The target is a thiol-disulfide isomerase from Leptospira.

Target sequence: MIVLDFWATWCEPCAKAVPTINEWKHSVSETDFVFRGINTDTTEPLDKIKKDMIRLNMSYPTLLDKDWKMTDFYKVEGIPCVLVFDRSGKIVYRQYGLEKEDLTGLLIRSHVWAKSDLP

Starting nanobody, numbered sequentially along the chain: DVQLVESGGGLVNPGGSLRLSCAASGRTSSILSMGWFRQAPGKEREFVVAILKGRIITDAVSLEGRFTISRDNAKNTVYLQINSLRPEDTAVYYCASMTSGTRITNLREEDFDYWGQGTLVTVSS

In silico complex, binder last:
């Protein structure tokens, strides 16, 4: 399973979502789930993006989407946006906005997804 | 806490061009996006184009490349260049700004929190 977190340095709700995503990542098996950020900033230099990742304590690496090729392809209309992909590369979950209260539901879903995504 | 003032509207002949301006004042450092809507007589206000953090956002509806947005960050001003004007472009053109929110595509009226009073563009027949 692959979890993508779409975010930007100017997005305050994205920053508030990071602790919840960190807890989600640490509560699931690394053999079952891979977590990646997708940064949607267009004009920010890499050094500033890296500084913000440290400031936000992001526990997962981020990919740069300067041209919005991934953002447009997956039809991400807002941020924060979480996408979950199965082994075949299909989106099985899409959520705009992420609150601490969502974590319990995400853990239940992750348990189901890990069983369903087995070969 | 953001004020927007449009200018540049007027009467133009078909095929002509017009440049609209929108000057922002107040808490301009909080602006995430600025853009343009228009409202033709008897119709709902529709999205035209916006700039969000340096990226141009257009609606799924084609404008045939006739509408161009640009921004002068030093002046906190956006411009709408309207070329090859047609009678159906007759409308009140509104400047709008977004200082909060999370949408980055398919922008709607409710995503913008500050509005200008509008400037009338009339294309004669």
């Amino acid at each position: 399973m692959i979890v993508l977190d779409f975010w930007a340095t100017w997005c305050e709700p994205c920053a508030k979502a990071v602790p919840t995503i960190n807890e989600w990542k640490h509560s699931v098996s690394e053999t079952d789930f891979v977590f990646r950020g997708i940064n949607t900033d267009t004009t920010e230099p890499l050094d500033k993006i890296k500084k913000d990742m440290i400031r936000l304590n992001m526990s997962y690496p981020t990919l740069l989407d300067k041209d919005w090729k991934m953002t447009d392809f997956y039809k991400v209309e807002g941020i924060p946006c979480v996408l979950v992909f199965d082994r075949s590369g299909k989106i099985v979950y899409r959520q705009y906005g992420l609150e601490k209260e969502d974590l319990t539901g995400l853990l239940i879903r992750s348990h189901v997804w890990a069983k369903s995504d087995l070969p | 806490d953001v004020q927007l003032v449009e200018s540049g509207g007027g009467l133009v002949n078909p095929g002509g061009s017009l440049r609209l301006s929108c000057a922002a004042s107040g808490r301009t450092s909080s602006i995430l996006s600025m853009g343009w809507f228009r409202q033709a007589p008897g119709k709902e206000r529709e999205f035209v184009v916006a700039i969000l953090k340096g990226r141009i956002i257009t609606d799924a509806v084609s404008l045939e490349g006739r509408f161009t947005i640009s921004r002068d960050n030093a002046k906190n001003t956006v411009y709408l260049q309207i070329n090859s004007l047609r009678p159906e472009d007759t409308a009140v053109y509104y400047c709008a700004s977004m200082t909060s929110g999370t949408r980055i595509t398919n922008l709607r009226e409710e995503d913008f929190d500050y509005w200008g009073q509008g400037t009338l563009v009339t294309v004669s027949s």

All structures and binding effects described here are predicted by computation, and none is measured.

## Trial 1

L52F/R55K/T102S is expected to reduce affinity relative to the starting design, which remains the reference. The variant has no reliable pose. In the reference, binder L52 rests against target W10, R55 forms a salt bridge with target D72, and T102 touches target P13 and I79. Lysine keeps the charge but offers fewer hydrogen bonds, while serine lacks threonine's methyl group.

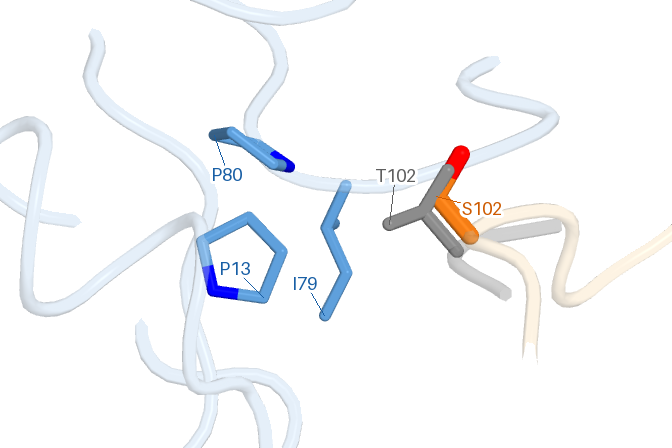
T102S beside target P13, I79 and P80, with the old side chain gray, the new one orange and target residues blue. Only one of the repeated predictions is pictured each time, with dashes for its possible hydrogen bonds; a bond that most other predictions lack is treated as absent in the text.

## Trial 2

I57T/R103P is also expected to reduce affinity. Binder I57 in CDR2 normally lies against target W68, and R103 in CDR3 pairs with target E77. Threonine is less hydrophobic and proline uncharged, so either contact could suffer, although the variant's placement is too uncertain to tell.

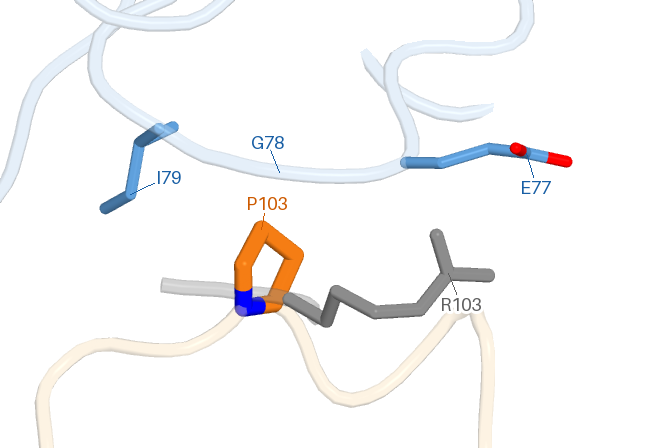
R103P overlaid on the reference pose, near target E77, G78 and I79.

## Trial 3

For I57R/I104V/N106R, a reduction in affinity is expected, and no dependable complex emerges. Binder I104 sits among target W10, W68, E77 and I79, a largely hydrophobic site that valine may underfill. The arginines replace a nonpolar contact with target W68 and a hydrogen-bond partner of target E77.

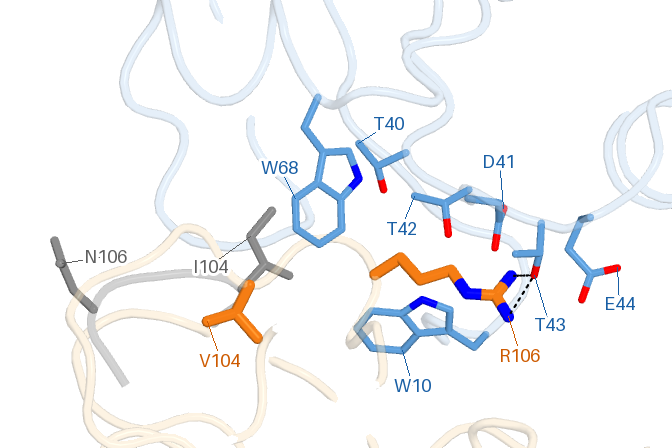
I104V/N106R with target W10, T40 to E44, and W68.

## Trial 4

L52P/R55P is expected to reduce affinity and leaves the binding geometry unresolved. Proline cannot reproduce binder R55's reach to target T42, D67, W68 and D72. The prolines may also distort CDR2, where L52 meets target W10.

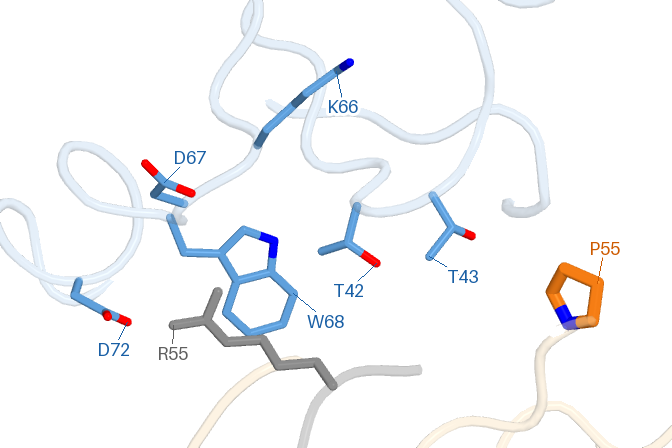
R55P overlaid on the reference pose, near target T42, K66, D67, W68 and D72.

## Trial 5

Reduced affinity is expected from K53Y/R55Y/I104L. The tyrosines remove positive charge from CDR2, where binder K53 contacts target W10 and T42 and R55 pairs with target D72. Leucine keeps position 104 hydrophobic but shifts its branching. Without a credible pose, these effects cannot be separated.

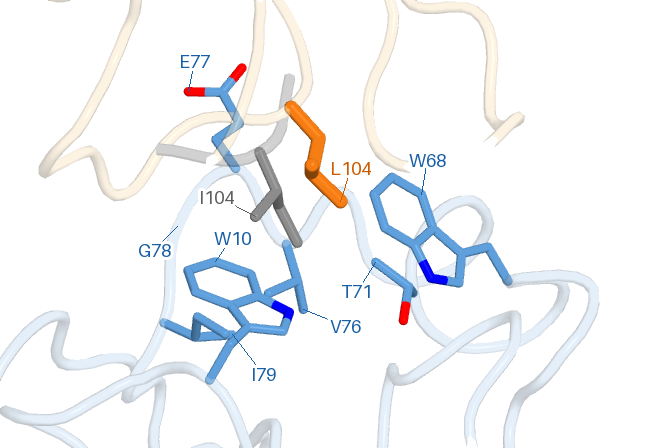
I104L overlaid on the reference pose, near target W10, W68, E77 and I79.

## Trial 6

K53H/I57M/T102S is expected to reduce affinity, again with uncertain placement. Histidine and methionine change the shapes presented to target W10 and W68, respectively. Serine at binder position 102 may cover target P13 and I79 less well, but its effect is not isolated.

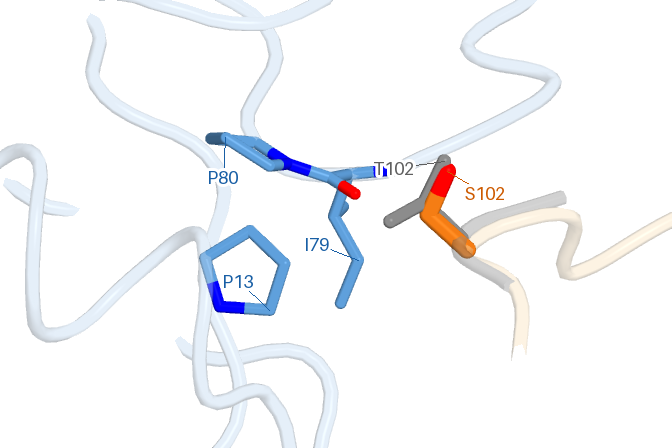
T102S beside target P13, I79 and P80.

## Trial 7

T58D/I104L/T105R is expected to enhance affinity, and this variant becomes the reference. Binder L104 keeps isoleucine's contacts with target W10, W68 and I79 and its backbone hydrogen bond to target E77, while its packing shifts from E77 to G78. R105 lies along target V76 and E77, although threonine's backbone bond to E77 is absent in this model. Position 58 makes no stable contact before or after.

A better fit in CDR3 is a plausible explanation, but no single replacement can be credited. Leucine is evidently tolerated here, which points toward the tyrosines as the difficulty in trial 5.

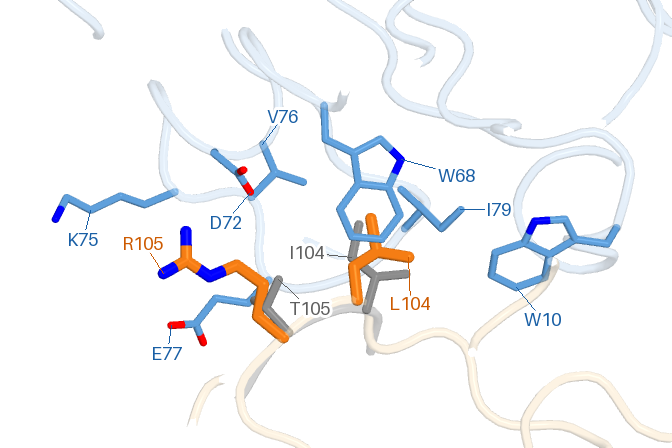
I104L/T105R with target W10, W68, D72, V76, E77 and I79.

## Trial 8

L52F/T102Q is expected to reduce affinity sharply, so the trial 7 design is kept. Both side chains grow, possibly crowding target W10 at binder position 52 and target P13 and I79 at position 102. No reliable pose is available to confirm this.

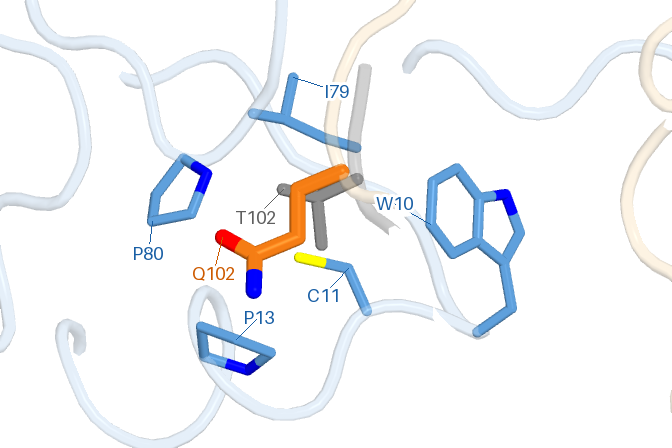
T102Q near target W10, C11, P13, I79 and P80.

## Trial 9

S33A/N106K is expected to enhance affinity greatly and is carried forward as the new reference. Binder N106 offers target E77 a hydrogen bond, whereas K106 lies against it and forms a salt bridge. Charge pairing is a likely contributor, although A33, which like serine has no lasting target contact, could act indirectly.

Other binder residues adjust. L104 gains contact with target E77, and K53 loses its hydrogen bond to target T42. R55 gives up target D72 but gains packing against D67 and a hydrogen bond to the K66 backbone.

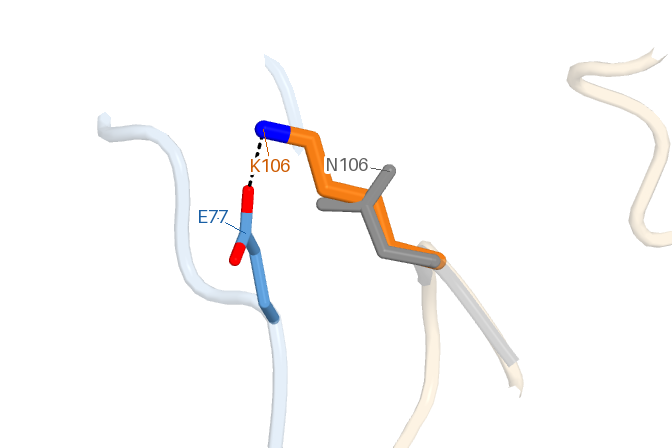
N106K beside target E77.

## Trial 10

A large reduction in affinity is expected for L32P/L52V/K53F, which cannot be placed with confidence. Binder L32, L52 and K53 all touch target W10 in the reference. Proline and valine shorten the side chains and phenylalanine adds a rigid ring, which together may spoil the fit around that tryptophan.

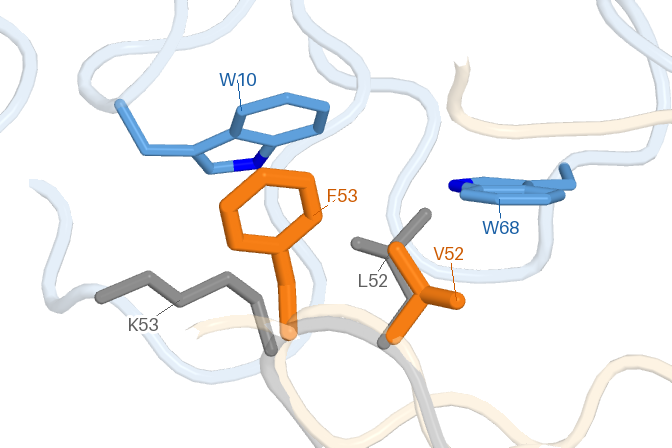
L52V/K53F overlaid on the reference pose, near target W10 and W68.

## Trial 11

G54R/T102A/L104M is expected to reduce affinity substantially, with no trustworthy pose. Binder G54 only grazes target T42 and T43, where arginine may lack room. Alanine removes the hydroxyl through which T102 can bond to the target I79 backbone. Methionine may fit less snugly than leucine between target W10, W68 and I79.

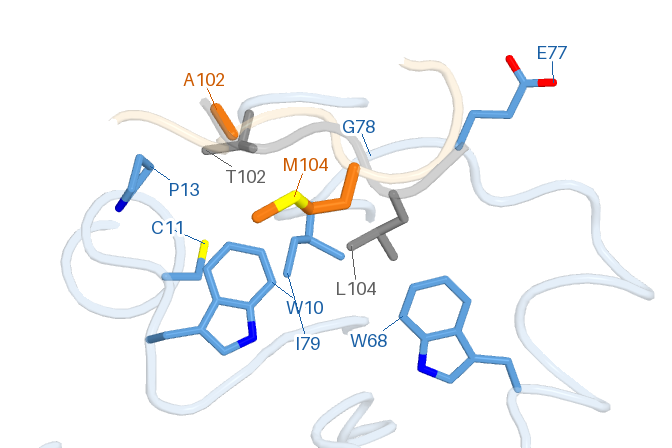
T102A/L104M overlaid on the reference pose, near target W10, P13, W68, E77 and I79.

## Trial 12

G54E/R105Y/K106Y is expected to reduce affinity markedly. In the current reference, binder R105 lies against target W68, bonds to the E77 backbone and forms a salt bridge with D72, while K106 pairs with target E77. Tyrosines cannot supply those charges, and E54 adds negative charge facing an acidic surface. Lost charge complementarity is plausible, though the variant's pose is undetermined.

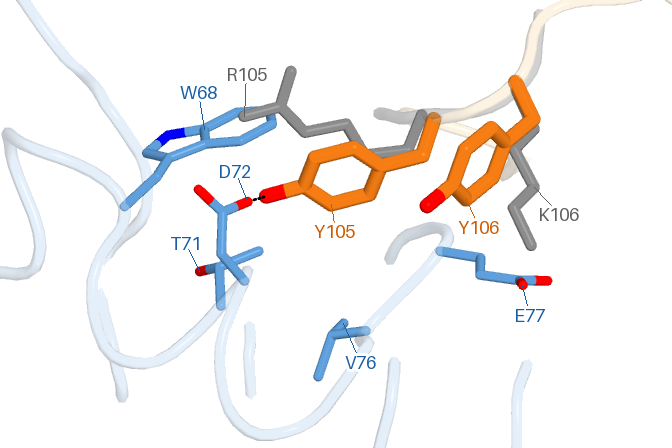
R105Y/K106Y with target W68, T71, D72, V76 and E77.

## Trial 13

With T102N/R105N, the expected reduction in affinity is large, and no convincing complex forms. Asparagine at binder position 105 is neutral and probably too short to reach target D72. At position 102, it replaces the compact threonine beside target P13 and I79 with a more polar amide.

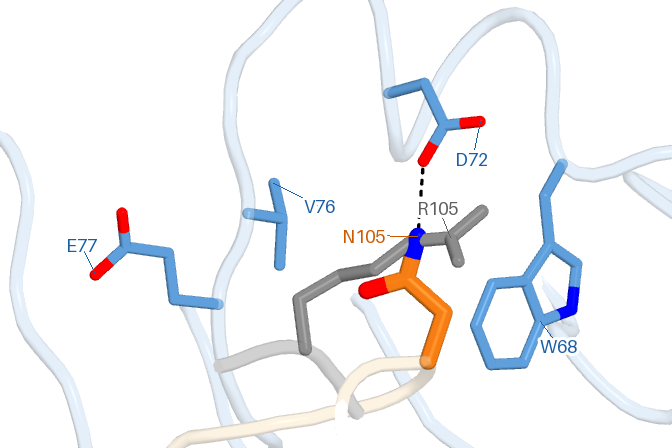
R105N near target W68, D72, V76 and E77.

## Trial 14

R55F/L104D/R105Y is expected to reduce affinity strongly and yields no dependable placement. Aspartate puts a charge in binder L104's hydrophobic site, close to target E77, which is probably costly. The aromatic residues also cannot reproduce R55's hydrogen bonds to the target K66 and D67 backbone or R105's salt bridge with target D72.

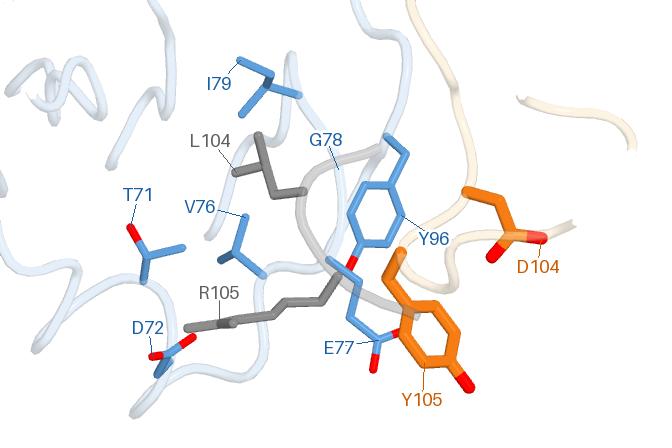
L104D/R105Y overlaid on the reference pose, near target D72, V76, E77 and I79.

## Trial 15

I56T/L104I/R105T is expected to reduce affinity greatly, and the reference stands. Binder positions 104 and 105 return to their starting residues, and both keep backbone bonds to target E77. However, I104 loses contact with target T40 and G78, and T105 loses the W68 and E77 packing and the D72 salt bridge. Binder R55 also disengages from target K66 and D67. This supports the value of L104 and R105 together, although I56T, which has no stable target contact, may contribute indirectly.

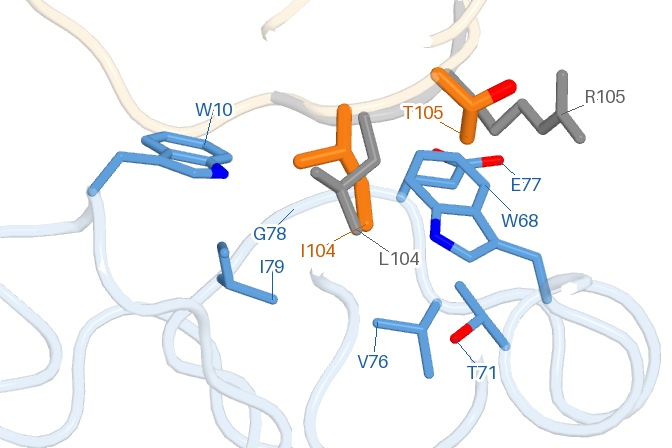
L104I/R105T with target W10, W68, T71 and V76 to I79.

## Final design and target preferences

The best design comes from trial 9 and carries S33A/T58D/I104L/T105R/N106K. Its predicted affinity is far higher than that of the starting design, and its modelled interface has moderate confidence.

Final sequence: DVQLVESGGGLVNPGGSLRLSCAASGRTSSILAMGWFRQAPGKEREFVVAILKGRIIDDAVSLEGRFTISRDNAKNTVYLQINSLRPEDTAVYYCASMTSGTRLRKLREEDFDYWGQGTLVTVSS

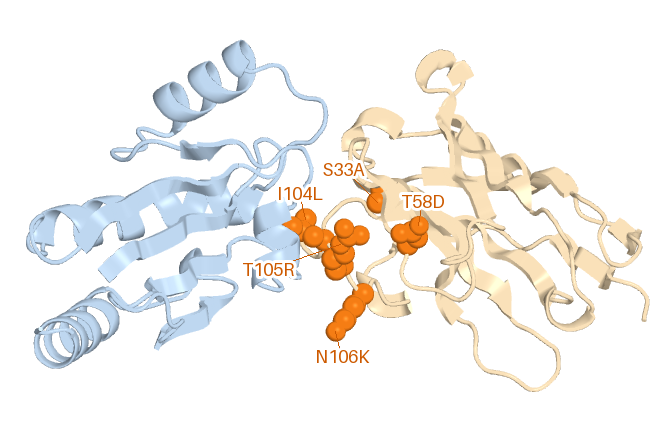
The final complex, with the target pale blue, the binder pale orange and side chains that differ from the start as orange spheres.

The predictions favor a hydrophobic center with positive charge beside it. Binder position 104 suits leucine, seated among target W10, W68 and I79. Binder L32, L52 and the aliphatic part of K53 cover target W10, while I57 covers W68. Long basic side chains at binder positions 103 and 106 pair with target E77, and R105 pairs with target D72. Binder R55 bonds to the target K66 and D67 backbone, and the compact T102 helps hold CDR3 against the backbone of target I79.

The predictions disfavor variants that put proline in the contact loops, aromatic rings in place of the basic residues, charge at position 104, or other residues at 52 or 102. Because every trial combines replacements, these preferences are inferred from groups of changes and remain uncertain for individual positions.